Scientist: The surface this antibody Fv covers lies on a DUF6966 domain-containing protein from the Brucella/Ochrobactrum group, and combines helices with loops at the protein's middle and both ends.

The target is MHPDLATLCSDVDKIVAILRTHNVHGWASVLEKGASEIRLSDFHGVIRILHCYGGMGTLNDIIIYEQDGRLFDALRTRIYQKADAIRAEENTIARAGFNPLT

The starting design is VH: QVQLQESGGGLVQPRGSLKLSCAASGFTFQYYVMNWVRQAPGKGLEWVARILDEEDGGATYYADSVRDRFTISRDDSQSMLYLQMNNLKTEDTGIYYCVRVFSRLSGDYWGQGTTLTVSS VL: DIQLTQSPSSLAVSAGEKVTMNCKSSQNVFLSTTKKIYLAWYRQKPGQSPKLLIYWASIRESGVPDRFTGSGSGTDFTLTISSVQAEDLAVYYCKQSVKGWTFGGGTKLEIK

Co-folded model of the target and the binder:
Amino acid sequence: MHPDLATLCSDVDKIVAILRTHNVHGWASVLEKGASEIRLSDFHGVIRILHCYGGMGTLNDIIIYEQDGRLFDALRTRIYQKADAIRAEENTIARAGFNPLT
Amino acid sequence: QVQLQESGGGLVQPRGSLKLSCAASGFTFQYYVMNWVRQAPGKGLEWVARILDEEDGGATYYADSVRDRFTISRDDSQSMLYLQMNNLKTEDTGIYYCVRVFSRLSGDYWGQGTTLTVSS
Amino acid sequence: DIQLTQSPSSLAVSAGEKVTMNCKSSQNVFLSTTKKIYLAWYRQKPGQSPKLLIYWASIRESGVPDRFTGSGSGTDFTLTISSVQAEDLAVYYCKQSVKGWTFGGGTKLEIK
Repeated sequence: MHPDLATLCSDVDKIVAILRTHNVHGWASVLEKGASEIRLSDFHGVIRILHCYGGMGTLNDIIIYEQDGRLFDALRTRIYQKADAIRAEENTIARAGFNPLT
Repeated sequence: QVQLQESGGGLVQPRGSLKLSCAASGFTFQYYVMNWVRQAPGKGLEWVARILDEEDGGATYYADSVRDRFTISRDDSQSMLYLQMNNLKTEDTGIYYCVRVFSRLSGDYWGQGTTLTVSS
Repeated sequence: DIQLTQSPSSLAVSAGEKVTMNCKSSQNVFLSTTKKIYLAWYRQKPGQSPKLLIYWASIRESGVPDRFTGSGSGTDFTLTISSVQAEDLAVYYCKQSVKGWTFGGGTKLEIK
């Protein structure tokens, strides 16, 4: 597995553990499925993780209190940054040097 | 298990038309960039066409040798890739491979190919 | 367009020997936005479709044996097979993907 994907999956495993400890099982399951897809070389896993982020009612609305709160916030941010960078690189490669038909 | 199966190849006269198909299974097809690559008998590999995933609007790209004659398309609901080939020339003869594009995840996957022969 | 020139066009070696083959591009295949070199190596065994061996010039694809090593930078790239085995009988292609896709003409490897 590419190192960037391995570290993304490792961070997802960590945030899933925090979410489950705090009884946030819905988002934990979605993130677990995303990491599982990546481990099976399915790019949909990256897209699934990114779809956890957004406005109201998403992973961004979850607050974890006490000692896990800082780690959760850091992992949530880092997971988004890694997943978004992987998607951006995929888009760049897909278009690199190709001439579209209008 | 990832599979790509091309079909629709055959014998066609010059200036004729043919549509190739590629059936995909074992992965979430709609999220993948897809290509056609061809190989003339006893020759090397030549990229033919590319179609981006649905999230990127399905943009299409073509080699100059096939521009305005070939059309790549996809049906994500059926996990199918297509190549409509018009105004065929003898130099279009070869094996046509369906190829799943990949940049970071492993599994640059190629089908087994389907043979097009353009001959009088 | 970026042209890729492979050399030699063919070679024959005995099993266990080291093989080196070259790919030269007409332009740099580095993409500044990703900081990566978009040069790949493929193996096509007789009667089979091509299989990816190496991407980003030097990164081995999953499941590819350690005897396959990619190296190089700029416009000059090398595929090395450290101890050739009978199953390595194939044509080897380099590919660039920084400006469309272009394949080299191939290097045919035969095992004596």

Colleague: Numbering runs sequentially along each chain, not by an antibody scheme. All structures and binding effects here come from computer prediction, not laboratory measurement.

Scientist: The start has no reliable pose, so its contacts are unknown. Rank heavy-chain Arg50→Lys, in CDR-H2, against it.

Colleague: The start is predicted to bind more strongly and remains the working design. The mutant has no dependable pose either, so contacts cannot explain the difference.

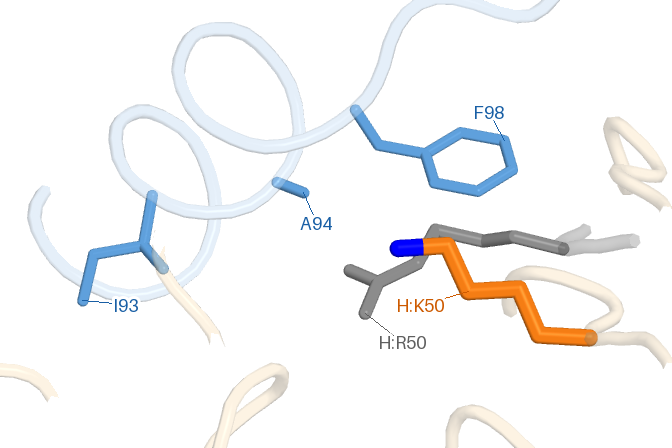
Heavy-chain Arg50→Lys near target Ile93, Ala94 and Phe98, with the old side chain gray, the new one orange and target residues blue. These views use one predicted model apiece and draw its polar contacts as dashes; a bond that most other predictions lack is treated as absent in the text.

Scientist: Does heavy-chain Tyr32→His + Arg104→Leu, in CDR-H1 and CDR-H3, outperform that unplaced design?

Colleague: Yes, by a large predicted margin, and it becomes the working design. Heavy-chain His32 packs against target Asp42 and Phe43, hydrogen-bonding to the latter's backbone. Heavy-chain Leu104 meets target His2, Ile86 and Glu90, with a backbone hydrogen bond to Glu90. Leucine plausibly suits the nonpolar Ile86 better than arginine, but neither mutation can be credited alone.

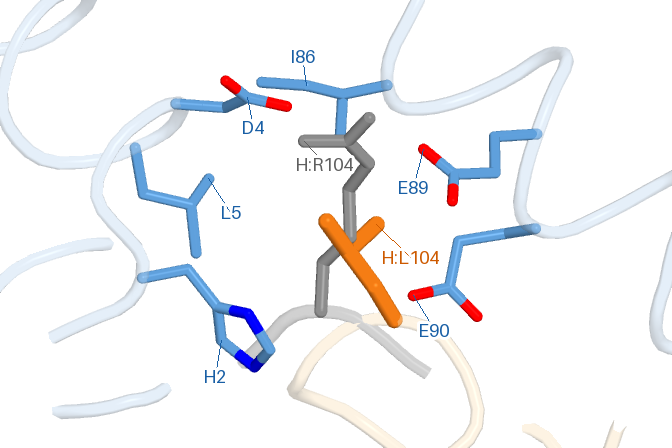
Heavy-chain Arg104→Leu near target His2, Ile86 and Glu90.

Scientist: Heavy-chain Leu105, in CDR-H3, has no lasting target contact. What does Leu105→Ser do to predicted affinity?

Colleague: It holds steady, so leucine stays. Serine touches and hydrogen-bonds to target Ser41, while light-chain Tyr55 loses its packing against target His2. The two effects may cancel.

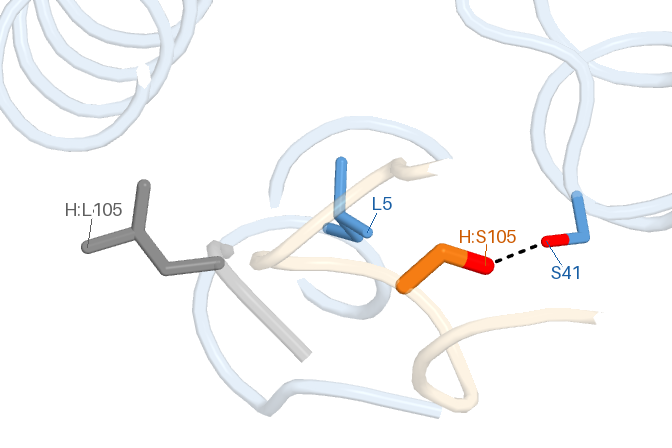
Heavy-chain Leu105→Ser near target Leu5 and Ser41, with the old binder overlaid on the new pose.

Scientist: Heavy-chain Asp56, in CDR-H2, holds target Arg95 through packing, a salt bridge and a backbone hydrogen bond. Light-chain Phe30, in CDR-L1, makes no steady contact. Would heavy-chain Asp56→Phe + light-chain Phe30→Leu bind better or worse?

Colleague: Better, in the prediction, and both are carried forward. Heavy-chain Phe56 gives up the salt bridge, keeps the backbone bond and lies against target Phe43, Arg87, Glu90 and Asn91. Heavy-chain Glu55 also reaches target Ile47. Light-chain Leu30 still makes no steady contact, so the ring's broad packing is the likelier cause, though it is not isolated.

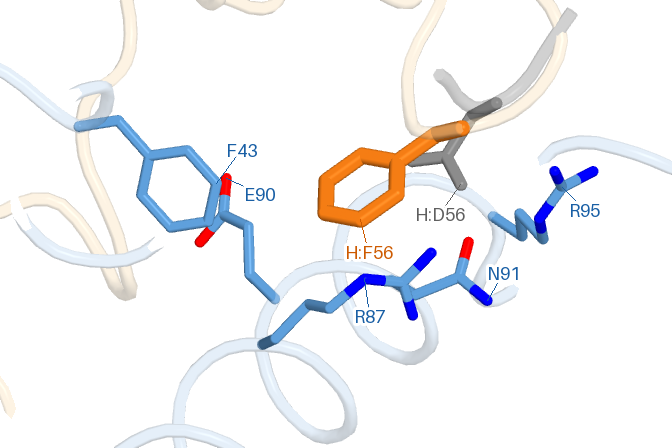
Heavy-chain Asp56→Phe among target Phe43, Arg87, Glu90, Asn91 and Arg95.

Scientist: Besides that ring, there is heavy-chain Phe27 in CDR-H1, which just grazes target Asp42. Is heavy-chain Phe27→Tyr + Phe56→Tyr a gain or a loss?

Colleague: A predicted loss, so both phenylalanines stay. Heavy-chain Tyr27 packs against target Asp42. Heavy-chain Tyr56 hydrogen-bonds to the backbone of target Arg87 but leaves Phe43 and Glu90. That lost packing may be the cost, though this pair cannot settle it.

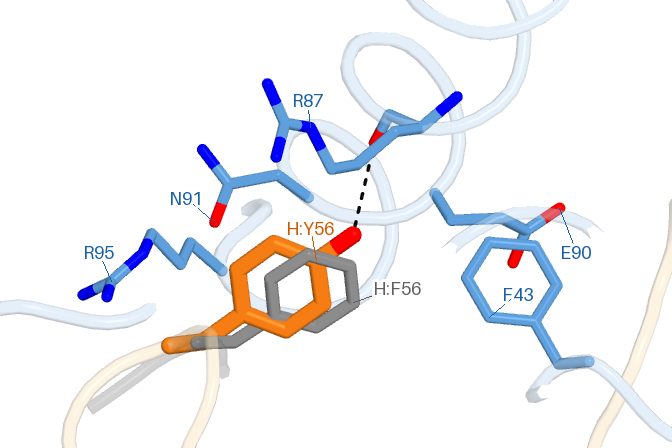
Heavy-chain Phe56→Tyr near target Phe43, Arg87 and Glu90.

Scientist: Heavy-chain Ala59, in CDR-H2, brushes target Arg95. Light-chain framework Tyr55 rests on target His2 and hydrogen-bonds to the backbone of Met1 and His2. Which binds more tightly, heavy-chain Ala59→Trp + light-chain Tyr55→Ser or the working design?

Colleague: Neither; they are modelled as equivalent, and the pair is dropped. Tryptophan finds target Pro100, but the short serine makes no lasting contact, and light-chain Lys99 leaves target Gly97. New packing perhaps offsets those losses.

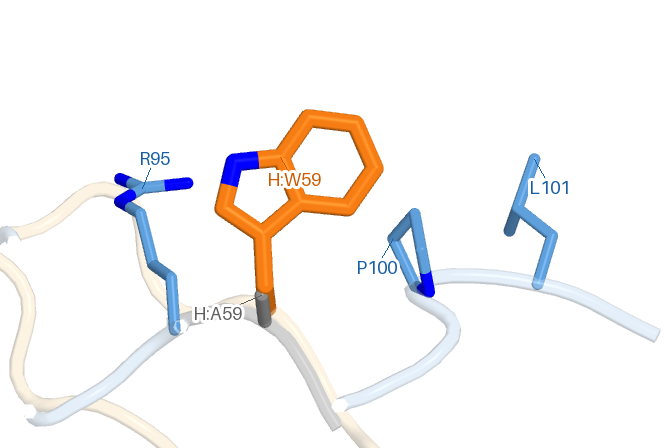
Heavy-chain Ala59→Trp near target Arg95, Pro100 and Leu101.

Scientist: Heavy-chain Thr28, in CDR-H1, hydrogen-bonds to target Asp42 and His44. Heavy-chain Phe102, in CDR-H3, packs against target Leu5, Ser41, Asp42 and Phe43. Rank heavy-chain Thr28→Phe + Phe102→Arg against the working design.

Colleague: The working design is predicted to bind far more strongly, and stays. Heavy-chain Phe28 touches the same partners without hydrogen bonds, and heavy-chain Arg102 holds no steady contact. Target Glu90 and Glu89 also lose hydrogen bonds to the binder. Removing a bonding hydroxyl or putting charge in a partly nonpolar patch could each be responsible.

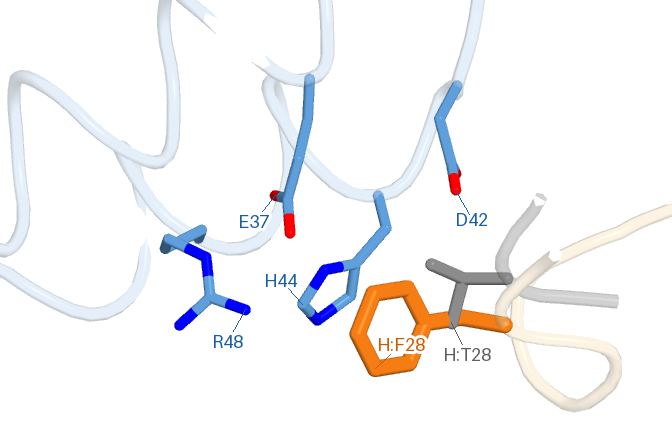
Heavy-chain Thr28→Phe near target Asp42 and His44.

Scientist: Heavy-chain Leu52, in CDR-H2, sits against target Ala94 and Arg95. Does Leu52→Tyr outperform the working design?

Colleague: No, it is predicted to underperform badly, so leucine stays. Tyrosine hydrogen-bonds to the backbone of target Ala94 but stops packing against Arg95. Heavy-chain Arg50 loses its own bond to that backbone, and heavy-chain Tyr31 and Glu55 leave target Ile47. The larger ring probably disturbs a close fit.

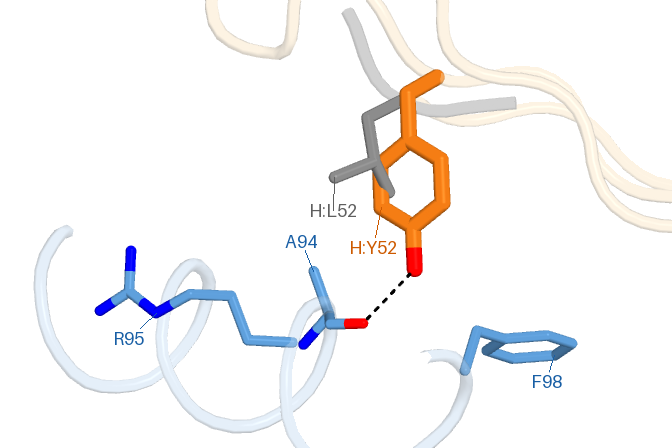
Heavy-chain Leu52→Tyr near target Ala94, Arg95 and Phe98.

Scientist: Light-chain Lys36, in CDR-L1, forms salt bridges with target Asp4 and Glu89. How does predicted affinity respond to Lys36→Arg?

Colleague: It stays about level, and lysine is kept. Arginine makes both salt bridges and the same packing against target Glu89, suggesting that either positive side chain suits this acidic patch.

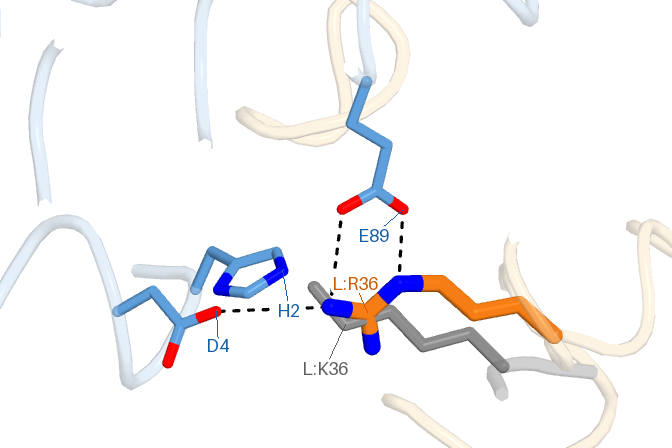
Light-chain Lys36→Arg near target His2, Asp4 and Glu89.

Scientist: In the present working design, heavy-chain Leu105 only skims target His2. Would Leu105→Ser bind better or worse here?

Colleague: Better, as modelled, and it joins the working design. Serine again hydrogen-bonds to target Ser41, but now heavy-chain Ser103 gains packing against target Ile93, and heavy-chain Leu104 against target His2. The same mutation was neutral before heavy-chain Phe56 and light-chain Leu30 arrived, so its value seems to depend on the surrounding interface.

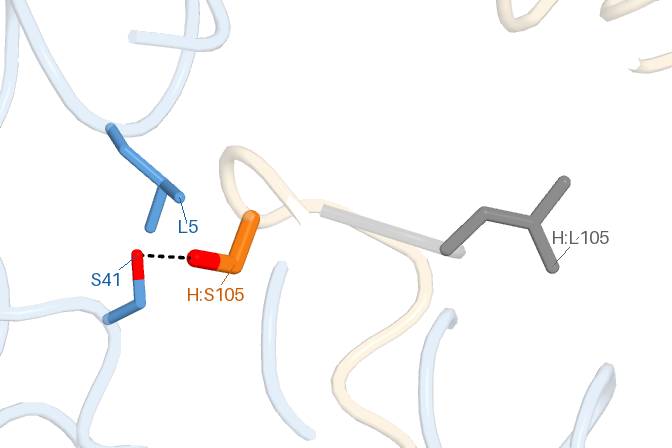
Heavy-chain Leu105→Ser beside target Leu5 and Ser41, with the old binder superposed on the new pose.

Scientist: Heavy-chain Phe56 still lies against target Phe43, Arg87, Glu90 and Asn91. Is Phe56→Tyr alone a gain or a loss?

Colleague: A large predicted loss, so phenylalanine stays. Tyrosine again trades packing against target Phe43 and Glu90 for a hydrogen bond to the Arg87 backbone. Heavy-chain Glu55 also leaves target Ile47, and heavy-chain Phe102 leaves target Glu90. Accommodating the hydroxyl probably shifts the ring out of its best position.

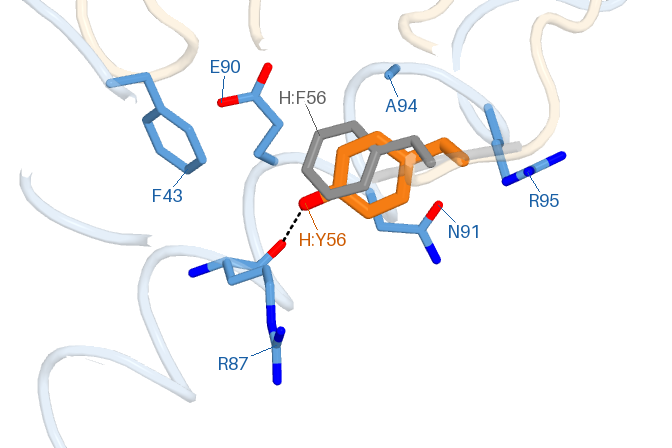
Heavy-chain Phe56→Tyr among target Phe43, Arg87, Glu90 and Asn91.

Scientist: Heavy-chain Thr28 retains its bonds to target Asp42 and His44. Which binds more tightly, heavy-chain Thr28→Ser + Phe56→Tyr or the working design?

Colleague: The working design, by a wide computed margin, so it stands. Serine preserves threonine's contacts, whereas the tyrosine packs only against target Asn91. Given its effect alone, tyrosine is the likely cause.

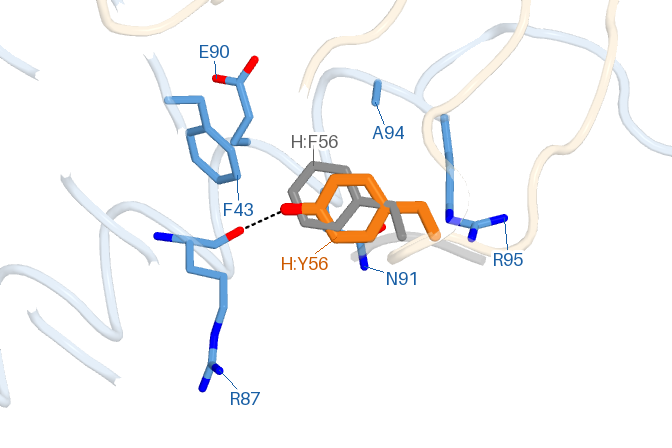
Heavy-chain Phe56→Tyr near target Phe43, Arg87, Asn91 and Arg95.

Scientist: Heavy-chain Leu52 packs against target Ala94 and Arg95, and light-chain Tyr38, in CDR-L1, against target Ile93. Rank heavy-chain Leu52→Glu + light-chain Tyr38→Leu against the working design.

Colleague: The working design is predicted to be stronger and is retained. Light-chain Leu38 still touches target Ile93. Glutamate forms a salt bridge with target Arg95 but loses leucine's packing. Heavy-chain Arg50 now sits near the like-charged Arg95, and heavy-chain Glu55 loses target Ile47 and Arg87. The new bridge apparently cannot repay all that.

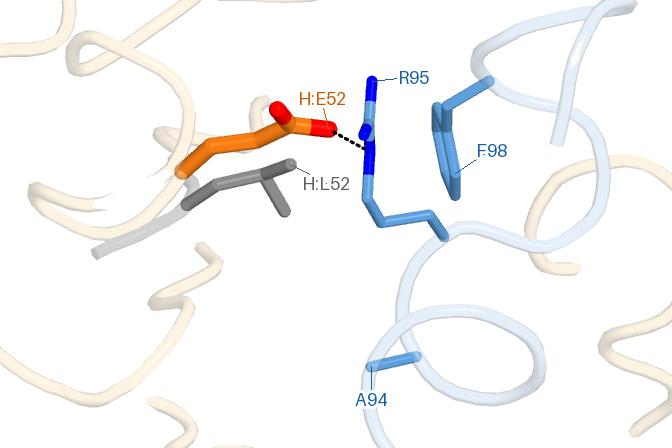
Heavy-chain Leu52→Glu near target Ala94, Arg95 and Phe98.

Scientist: With light-chain Tyr38 left against target Ile93, does heavy-chain Leu52→Glu alone outperform the working design?

Colleague: No, predicted binding is far weaker, and leucine stays. The salt bridge forms again, but the packing goes, as does the hydrogen bond from heavy-chain Arg50 to target Ala94. Together with the tyrosine result, this suggests that the site needs a compact nonpolar side chain. The contacts do not explain why the double mutant suffers less.

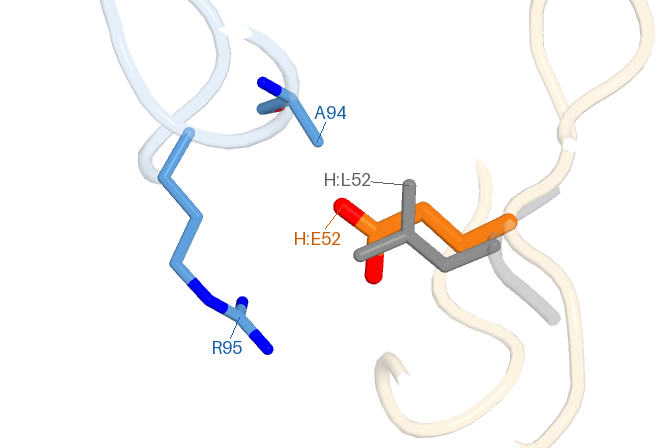
Heavy-chain Leu52→Glu beside target Ala94 and Arg95.

Scientist: Heavy-chain Thr28 bonds to target Asp42 and His44, while light-chain Lys36 now touches target His2 and forms a salt bridge with Glu89. What happens to predicted affinity with heavy-chain Thr28→Ser + light-chain Lys36→Arg?

Colleague: It is essentially unchanged, so neither is kept. Serine reproduces threonine's hydrogen bonds, suggesting that the hydroxyl matters more than the methyl. Arginine exchanges the salt bridge for a hydrogen bond to target His2.

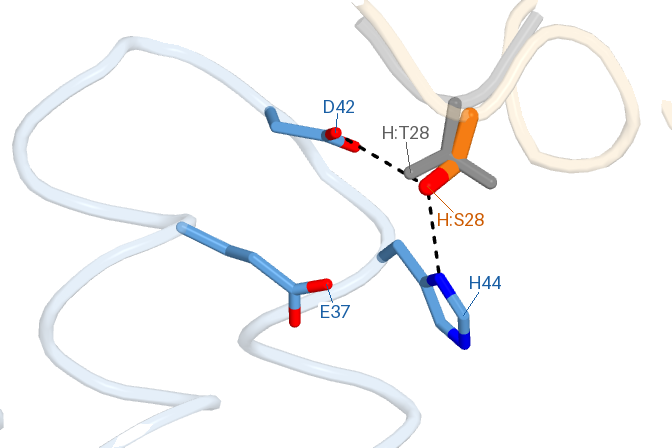
Heavy-chain Thr28→Ser near target Glu37, Asp42 and His44.

Scientist: Which design is best overall?

Colleague: The one carrying heavy-chain Tyr32→His + Asp56→Phe + Arg104→Leu + Ser in place of Leu105, with light-chain Phe30→Leu. It has a confidently modelled interface and is predicted to bind far better than the start.

Its sequences are VH: QVQLQESGGGLVQPRGSLKLSCAASGFTFQYHVMNWVRQAPGKGLEWVARILDEEFGGATYYADSVRDRFTISRDDSQSMLYLQMNNLKTEDTGIYYCVRVFSLSSGDYWGQGTTLTVSS VL: DIQLTQSPSSLAVSAGEKVTMNCKSSQNVLLSTTKKIYLAWYRQKPGQSPKLLIYWASIRESGVPDRFTGSGSGTDFTLTISSVQAEDLAVYYCKQSVKGWTFGGGTKLEIK

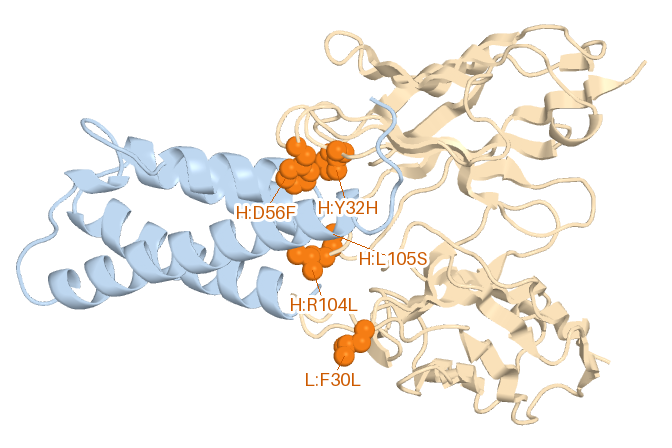
The final complex, with the target pale blue, the binder pale orange and side chains that differ from the start as orange spheres.

Scientist: What does this target want from a binder?

Colleague: The predictions favor close nonpolar packing, mostly from the heavy chain: phenylalanines at 56 and 102 against target Phe43 and Glu90, leucine at 52 against target Ala94 and Arg95, and leucine at 104 against target Ile86. Around these, they favor polar partners for the target's Ser41 to His44 stretch: heavy-chain threonine or serine at 28, histidine at 32 and serine at 105. Heavy-chain Arg50 bonds to the target's Ala94 backbone, and lysine or arginine serves at light-chain 36, near target Glu89.

They disfavor tyrosine at heavy-chain 56, tyrosine or glutamate at heavy-chain 52, and heavy-chain Phe28 combined with Arg102. On this surface, a new hydrogen bond or salt bridge is not expected to compensate for displacing well-fitted packing.